# Side-chain replacements in a minibinder against a pentapeptide repeat protein

The target is a pentapeptide repeat-containing protein from Micrococcales.

Target sequence: MTTTAVPHLTVVGPAYAQSVLADPQDRRGAVDATNYPVATTNEQVRAWVRLRAHRRQSLACVRLQYADLSGLNLSGAELTRADLFGASASGSRLTAADLTGAEMALMDLRGADLTAATLRGANLMGARIDETTVLDWIDWDRHTVWPAGLTPPAPLFDPPAA

Starting binder: MIRFDIDFSLEPEANYERIVRRLTEEYGFRFTEFEKRILRIVLHIAAREGPEGLEEILNKIYDSNFEDYDDDDYEEFFSDLFSQLREAKKRASR

Modelled complex:
């Protein structure tokens, strides 16, 4: 269930994403102030995320609410339990990414390639998914929450009986 | 070169467990979680795809994971795994 009315704002600003990630009460070890600049532009957030993904460094539990990750190559990224609420990954590559337990509500995933991604326990409520979104060979489970009206493909590890 | 000894007469999960155990115990290979995830995924895909479909999916996964990279420690793992998977699939299909 969504907690409040969701704004349909153009582009989650880097200042908002930075503010969330710089929360001084957040003591999770996956993201700290030394690894995510406090006063960052959208370009800096994108560069930081891309670099960590491409160096196979974890993005687990990262706070990227409303971030603009559109068009990025995040293939193979470890995004377990990442907070991507309202983020855009429009046209991004998330091939074989691990999104287990990620908060993905209201994400823009149009044009995104999630081939072979792991979505077990992910929350995709209200996510924008259409015919341009690739969901081939994804894995997911009974805890995965799908947008209303979407019939997900069979999960990779639990295929339907032939 | 890493020798996976892929055996399509096994169910994909049994194949995965056998490969991980053999390489770990017999050859001292230390898998990262990323390597194990990729191995498991492609074994399950390969169990259900024919040779041409498998080729297409493996190319997509490989290209996406290395197209933009300047330096990646996993390229040999992917290359060895994917080439051996292709070869084993072709033999099993004939």
């Amino acid at each position: 269930m969504t907690t409040t009315a969701v704004p349909h704002l153009t582009v989650v600003g880097p200042a908002y994403a930075q503010s969330v990630l710089a929360d001084p009460q957040d003591r999770r070890g996956a993201v700290d102030a030394t690894n995510y600049p406090v006063a960052t532009t959208n370009e800096q957030v994108r560069a930081w995320v891309r670099l960590r993904a491409h160096r196979r460094q974890s993005l687990a539990c990262v706070r990227l609410q409303y971030a603009d990750l559109s068009g990025l190559n995040l293939s193979g990224a470890e995004l377990t339990r990442a907070d991507l609420f309202g983020a855009s990954a429009s046209g991004s590559r998330l091939t074989a990414a691990d999104l287990t337990g990620a908060e993905m509500a209201l994400m823009d995933l149009r044009g995104a390639d999630l081939t072979a991604a792991t979505l077990r326990g992910a929350n995709l409520m209200g996510a924008r998914i259409d015919e341009t979104t690739v969901l081939d060979w994804i894995d997911w489970d009974r805890h995965t929450v799908w947008p209303a009206g979407l019939t997900p493909p069979a999960p990779l590890f639990d295929p339907p009986a032939a | 070169m890493i020798r996976f000894d892929i055996d399509f007469s096994l169910e994909p999960e049994a194949n995965y467990e056998r490969i991980v155990r053999r390489l770990t115990e017999e050859y001292g290979f230390r898998f990262t979680e990323f390597e194990k995830r990729i191995l498991r995924i492609v074994l399950h895909i390969a169990a259900r795809e024919g040779p041409e479909g498998l080729e297409e999916i493996l190319n997509k996964i490989y290209d996406s994971n290395f197209e933009d990279y300047d330096d990646d420690d996993y390229e040999e793992f992917f290359s060895d795994l994917f080439s051996q998977l292709r070869e084993a699939k072709k033999r099993a299909s004939r």

All structures and binding outcomes here are computer predictions, not measurements.

## Round 1: p.Lys60Met

Problem: What happens when methionine replaces Lys60 in the binder's helix 3?

Solution: Predicted affinity decreases, so the starting design remains the baseline. Lys60 forms a salt bridge with target Asp113 and a hydrogen bond to target Thr115. Methionine keeps only the packing against Thr115, suggesting that the charged tip matters.

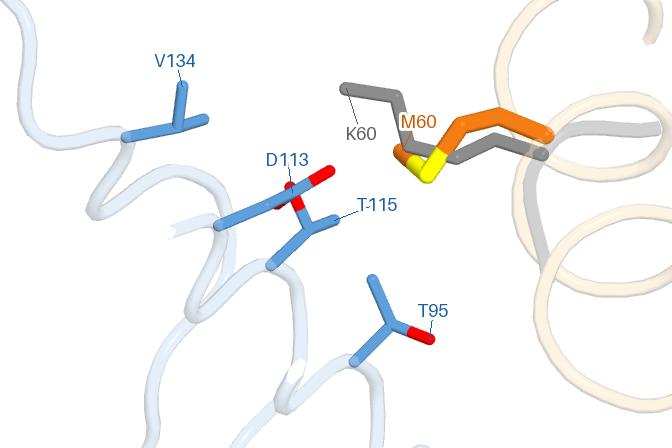
Binder p.Lys60Met near target Asp113 and Thr115, with the old side chain gray, the new one orange and target residues blue. Dashes in these pictures mark polar contacts in a single prediction; a bond that most other predictions lack is treated as absent in the text.

## Round 2: p.His44Trp, p.Glu49Pro, p.Glu67Phe

Problem: How does the binder fare with tryptophan in helix 2 and two loop glutamates replaced?

Solution: The set is predicted to weaken binding and is dropped. Like histidine, Trp44 lies against target Leu156 and Phe157. However, Pro49 loses contact with target Trp137, and Phe67 loses the salt bridge to target Arg93. Their individual costs cannot be separated.

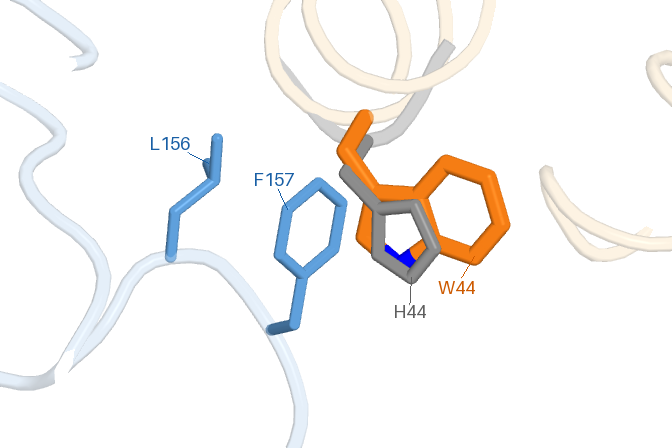
Binder p.His44Trp beside target Leu156 and Phe157.

## Round 3: p.Glu49Val

Problem: What does valine do at binder loop position 49?

Solution: Predicted affinity is essentially unchanged, and the baseline stays. Both side chains rest against target Trp137, so this contact apparently needs no negative charge.

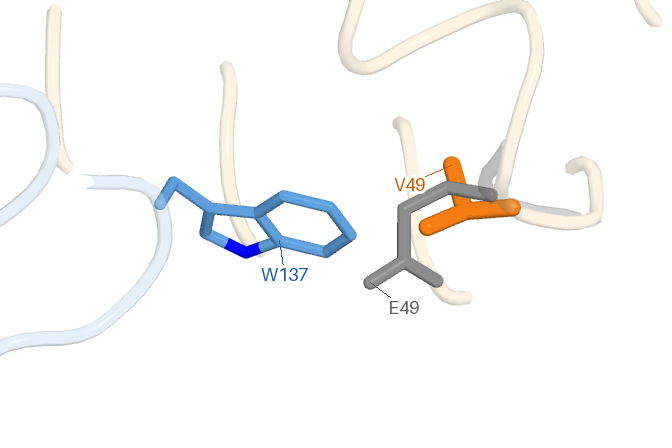
Binder p.Glu49Val beside target Trp137.

## Round 4: p.Arg40Ser, p.Ile45Val, p.Glu67Tyr

Problem: What follows from two shorter helix 2 side chains and a loop tyrosine?

Solution: They are predicted to destabilize the complex greatly and are discarded. Ser40 hardly reaches target Phe157, where arginine packs, and Tyr67 loses the salt bridge to target Arg93. Val45 still meets target Trp137 and Leu156, with less bulk. Several losses may add up.

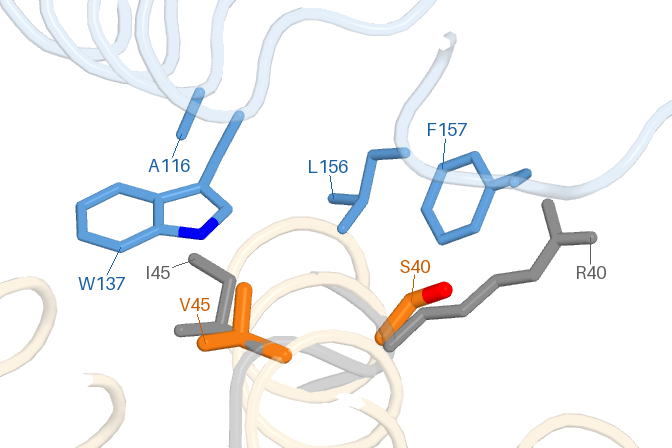
Binder p.Ile45Val and p.Arg40Ser with target Trp137, Leu156 and Phe157.

## Round 5: p.Phe34Lys

Problem: How does lysine compare with phenylalanine at this helix 2 position?

Solution: Lysine is predicted to weaken binding, so Phe34 stays. The ring lies against target Arg56 and Gly76. Lysine hydrogen-bonds to the Gly76 backbone but loses Arg56, and the binder shifts. An aromatic face plausibly suits that arginine better than another positive charge.

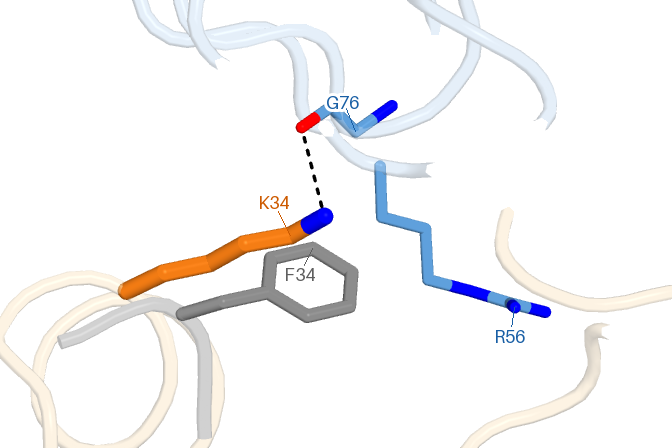
Binder p.Phe34Lys near target Arg56 and Gly76.

## Round 6: p.His44Phe, p.Ile45Arg, p.Asp72Glu

Problem: What comes of phenylalanine and arginine in helix 2, with a longer acid in helix 4?

Solution: Predicted affinity decreases sharply, and none is kept. In the baseline, binder His44 and Ile45 together cover target Trp137, Leu156 and Phe157, while Asp72 pairs with target Arg56. The variant cannot be placed reliably, so a charge disturbing that nonpolar patch is only a possible explanation.

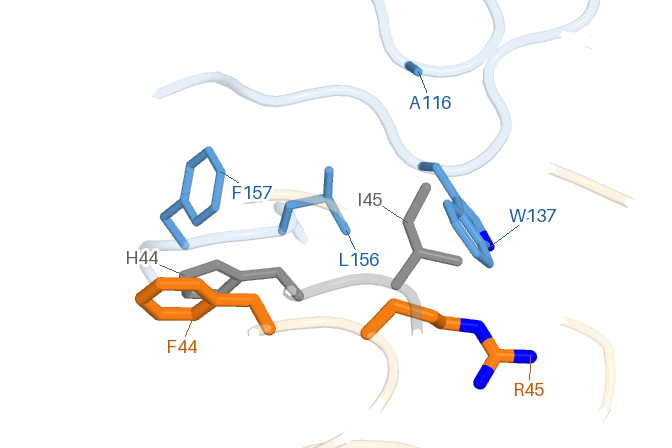
Binder p.Ile45Arg and p.His44Phe with target Trp137, Leu156 and Phe157.

## Round 7: p.Arg40Gln, p.Ile41Val, p.Tyr74Asn

Problem: How do smaller side chains in helices 2 and 4 affect the complex?

Solution: They are predicted to destabilize it severely, and the baseline stands. Gln40 and Val41 retain contact with target Phe157 and Leu156, respectively, but Asn74 only grazes target Arg56, where tyrosine packs. These modest changes do not fully explain so large a drop.

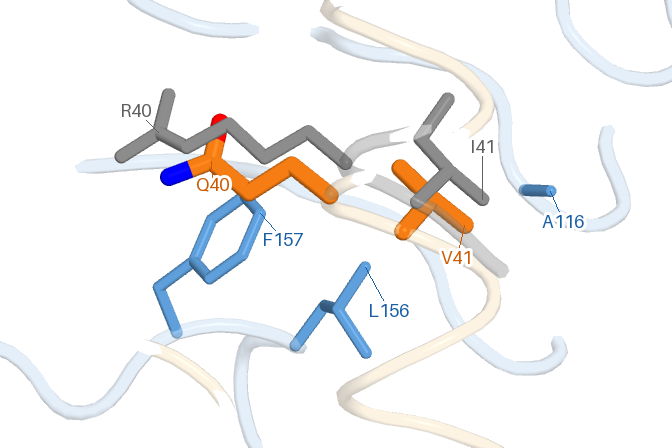
Binder p.Ile41Val and p.Arg40Gln near target Leu156 and Phe157.

## Round 8: p.Ser64Lys

Problem: What if lysine replaces this small helix 3 residue?

Solution: Predicted affinity stays about level, and lysine is not adopted. Serine's backbone hydrogen bond to target Asn73 and packing against target Thr95 disappear. New hydrogen bonds from other binder residues to target Arg93 and Trp137 may compensate.

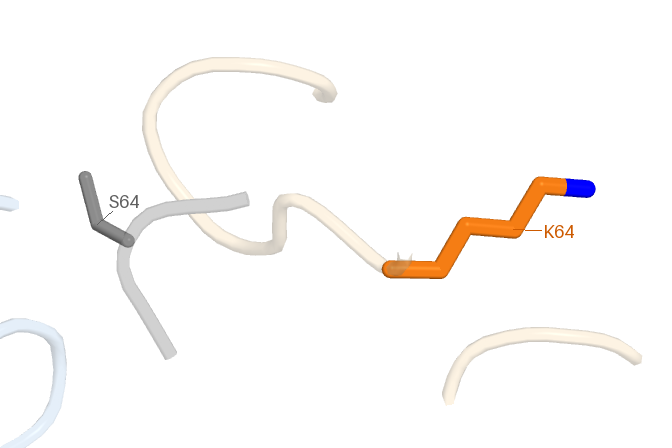
Binder p.Ser64Lys, with the old binder laid onto the new pose.

## Round 9: p.Arg37Ala, p.Arg40Lys, p.Glu49Tyr

Problem: What results from replacing two helix 2 arginines and a loop glutamate?

Solution: The combination is predicted to weaken binding greatly and is set aside. No trustworthy bound arrangement emerges. Alanine cannot reproduce Arg37's salt bridge to target Asp98 or its hydrogen bonds to the backbone of target Gly76 and Ala96. That loss probably contributes, though it is not isolated.

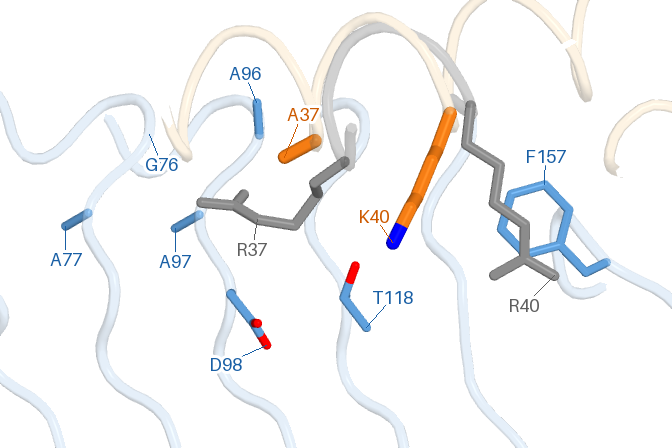
Binder p.Arg37Ala and p.Arg40Lys with target Gly76, Ala96, Asp98 and Phe157.

## Round 10: p.Asn65Ile

Problem: What does exchanging an amide for a branched hydrocarbon do in helix 3?

Solution: It is predicted to stabilize the complex, and Ile65 enters the baseline. The backbone hydrogen bond to target Arg56 survives, while asparagine's side-chain bond to it and packing against target Ser75 are lost. The contacts do not explain the gain; isoleucine may simply suit the helix better.

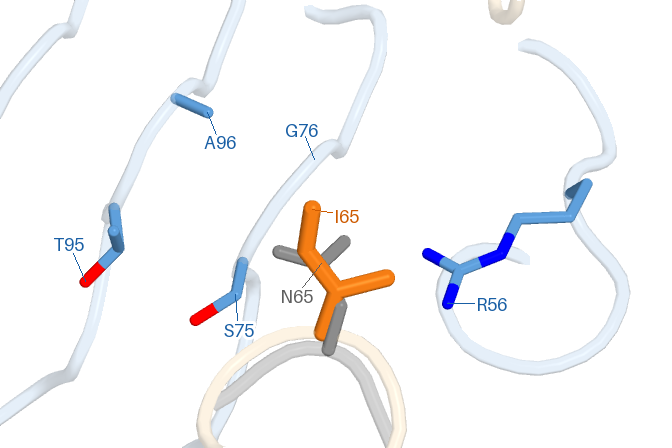
Binder p.Asn65Ile near target Arg56, Ser75 and Gly76.

## Round 11: p.Ile45Leu, p.Glu49Tyr, p.Phe66His

Problem: How does the new baseline respond to replacements in helix 2, the following loop and helix 3?

Solution: Predicted affinity decreases steeply, so all are dropped. Leu45 and Tyr49 keep their predecessors' partners, but His66 loses a faint contact with target Arg56, and binder Arg48 stops packing against target Trp137 and Leu156. Altered shape around this patch may matter, though no single replacement can be blamed.

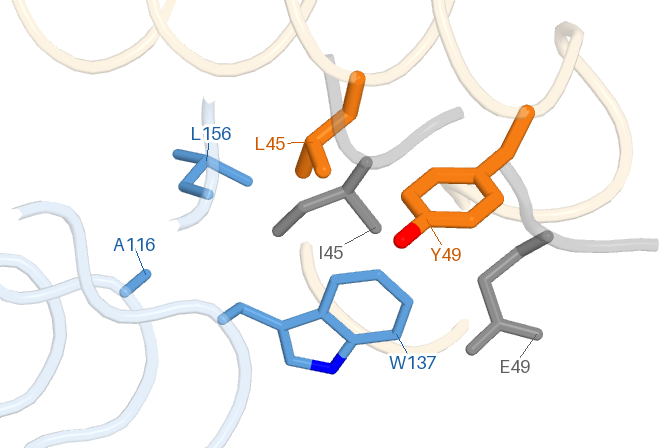
Binder p.Ile45Leu and p.Glu49Tyr with target Trp137 and Leu156.

## Round 12: p.Ile65Asp

Problem: What happens with aspartate at position 65 of helix 3?

Solution: It is predicted to destabilize the complex, and Ile65 stays. The backbone hydrogen bond to target Arg56 disappears and neighboring contacts rearrange. Aspartate, like asparagine, is short, polar and a modest helix former, which could explain why both trail isoleucine.

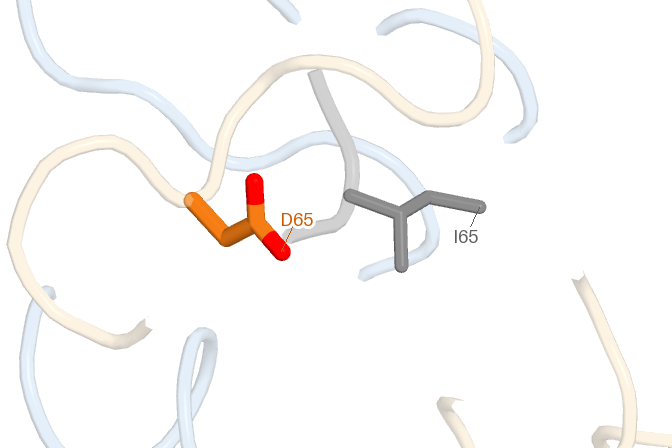
Binder p.Ile65Asp, with the old binder superimposed on the new pose.

## Round 13: p.Ile65Pro, p.Asp68Gln, p.Tyr69Gly

Problem: What is the effect of proline in helix 3, with glutamine and glycine in the next loop?

Solution: Predicted affinity decreases, leaving the baseline in place. Pro65 loses the bond to target Arg56, both loop residues leave target His54, and the binder moves. Proline's rigidity and glycine's flexibility may reshape this segment.

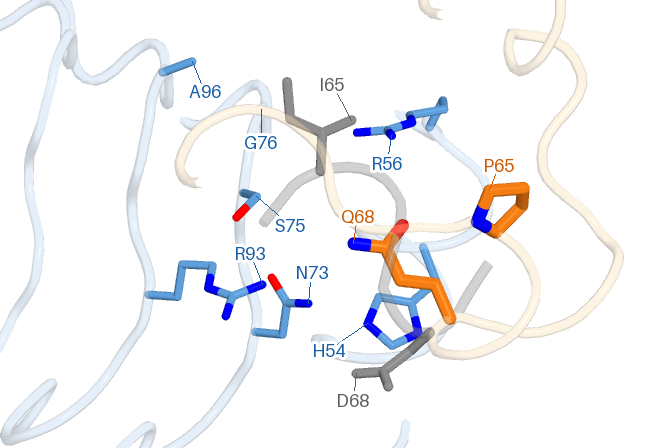
Binder p.Asp68Gln and p.Ile65Pro near target His54, Arg56 and Asn73.

## Round 14: p.Phe34Ile, p.Ile45Phe, p.Ile61Arg

Problem: What if two helix 2 residues trade identities and helix 3 gains an arginine?

Solution: The set is predicted to weaken binding drastically and is discarded. In the baseline, Phe34 meets target Arg56, Ile45 meets target Trp137 and Leu156, and Ile61 skims target Thr95. Crowding is conceivable, but the variant's placement is too uncertain to tell.

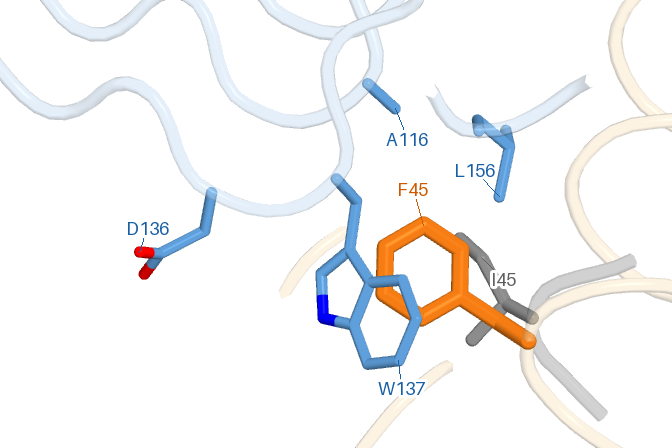
Binder p.Ile45Phe, laid onto the earlier design's pose, near target Trp137 and Leu156.

## Round 15: p.Arg37Tyr

Problem: How does tyrosine compare with Arg37 in helix 2?

Solution: Predicted affinity decreases, so arginine remains. Tyrosine hydrogen-bonds to target Thr118 and the backbone of target Ala96 and Ala97, but loses target Gly76. It also removes the positive charge beside target Asp98, and the new bonds apparently fail to compensate.

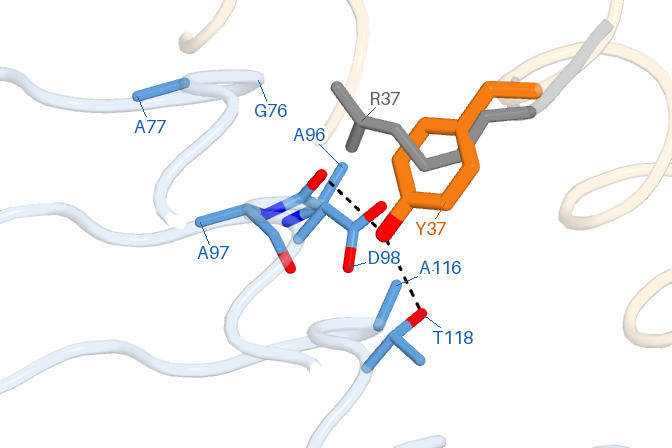
Binder p.Arg37Tyr among target Gly76, Ala96, Asp98 and Thr118.

## Round 16: p.Arg48Gly, p.Lys60Arg, p.Tyr69His

Problem: What do glycine in helix 2, arginine in helix 3 and a loop histidine do together?

Solution: They are predicted to destabilize the complex and are not kept. Gly48 loses target Leu156 and most contact with target Trp137, while Arg60 moves the salt bridge from target Asp113 to Asp136. These changes seem to outweigh His69's new hydrogen bonds to target His54.

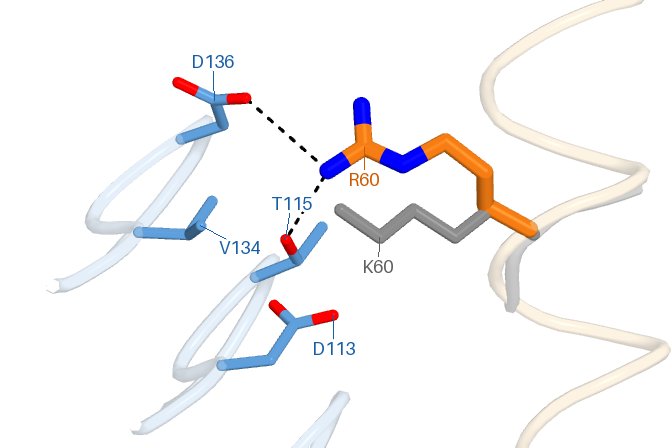
Binder p.Lys60Arg near target Asp113, Thr115 and Asp136.

## Round 17: p.Arg40Glu

Problem: What follows from reversing this charge in helix 2?

Solution: The reversal is predicted to weaken binding, and Arg40 stays. Both residues touch target Phe157, so contacts alone give no explanation. An aromatic face generally favors a cation over an anion, which may apply here.

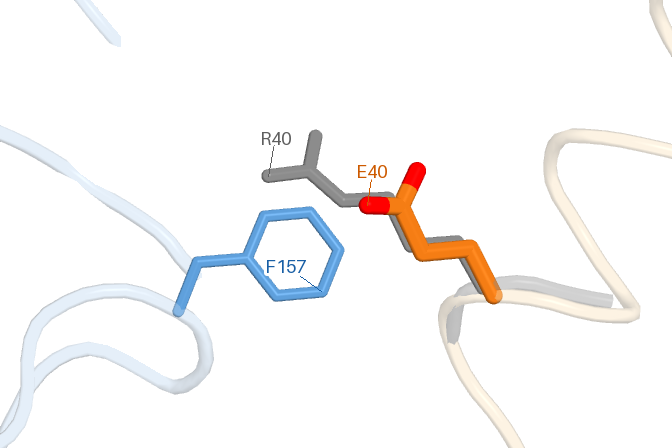
Binder p.Arg40Glu beside target Phe157.

## Round 18: p.Tyr27Glu, p.Glu49Ala, p.Ser64Asp

Problem: How does the binder fare with new acids in helices 1 and 3 and a loop alanine?

Solution: Predicted affinity increases, and all three join the baseline. Asp64 keeps serine's contacts and adds a salt bridge to target Arg93 and a hydrogen bond to target Thr95, despite the like charge of nearby target Asp113. Ala49 still touches target Trp137, and position 27 has no lasting contact before or after. Asp64 is a plausible contributor, but is never tested alone.

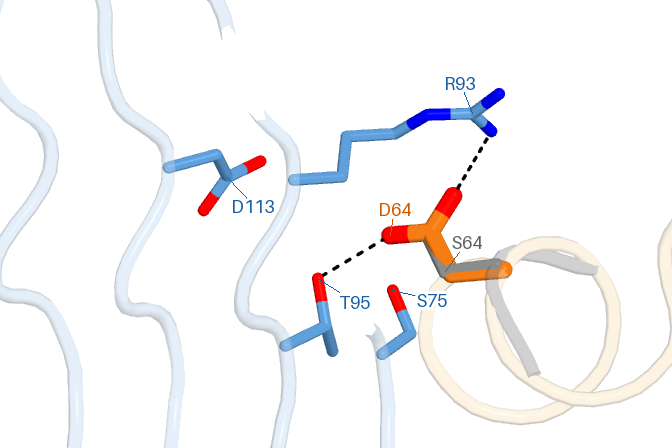
Binder p.Ser64Asp near target Arg93, Thr95 and Asp113.

## The resulting design

The best design overall carries p.Tyr27Glu, p.Glu49Ala, p.Ser64Asp and p.Asn65Ile. It is predicted to bind more strongly than the start, with a confidently modelled interface.

Final binder: MIRFDIDFSLEPEANYERIVRRLTEEEGFRFTEFEKRILRIVLHIAARAGPEGLEEILNKIYDDIFEDYDDDDYEEFFSDLFSQLREAKKRASR

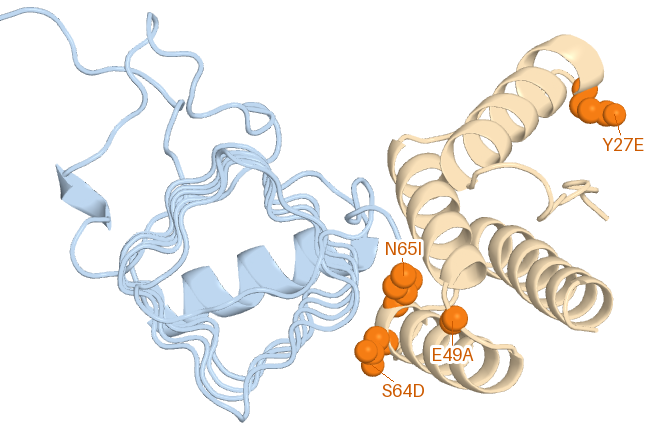
The whole final complex, with the target pale blue, the binder pale orange and side chains that differ from the start as orange spheres.

## What this target wants from a binder

Along binder helix 2, the predictions favor Ile41, His44, Ile45 and the long side chains of Arg40 and Arg48 covering the target's nonpolar Trp137, Leu156 and Phe157, although most of this evidence comes from combined replacements. They also favor an aromatic Phe34 against target Arg56, and Arg37 donating hydrogen bonds to the target backbone near Asp98.

In binder helix 3, the favored pattern is Lys60 paired with target Asp113, isoleucine at position 65, and probably Asp64, which joins the binder's loop residue Glu67 beside target Arg93. Binder position 49 is more forgiving, accepting glutamate, valine or, in combination, alanine.

The predictions argue against lysine at binder position 34, tyrosine at 37, methionine at 60, and acids at 40 or 65. Replacing Ile45 also looks risky, since every combination that does so fares far worse.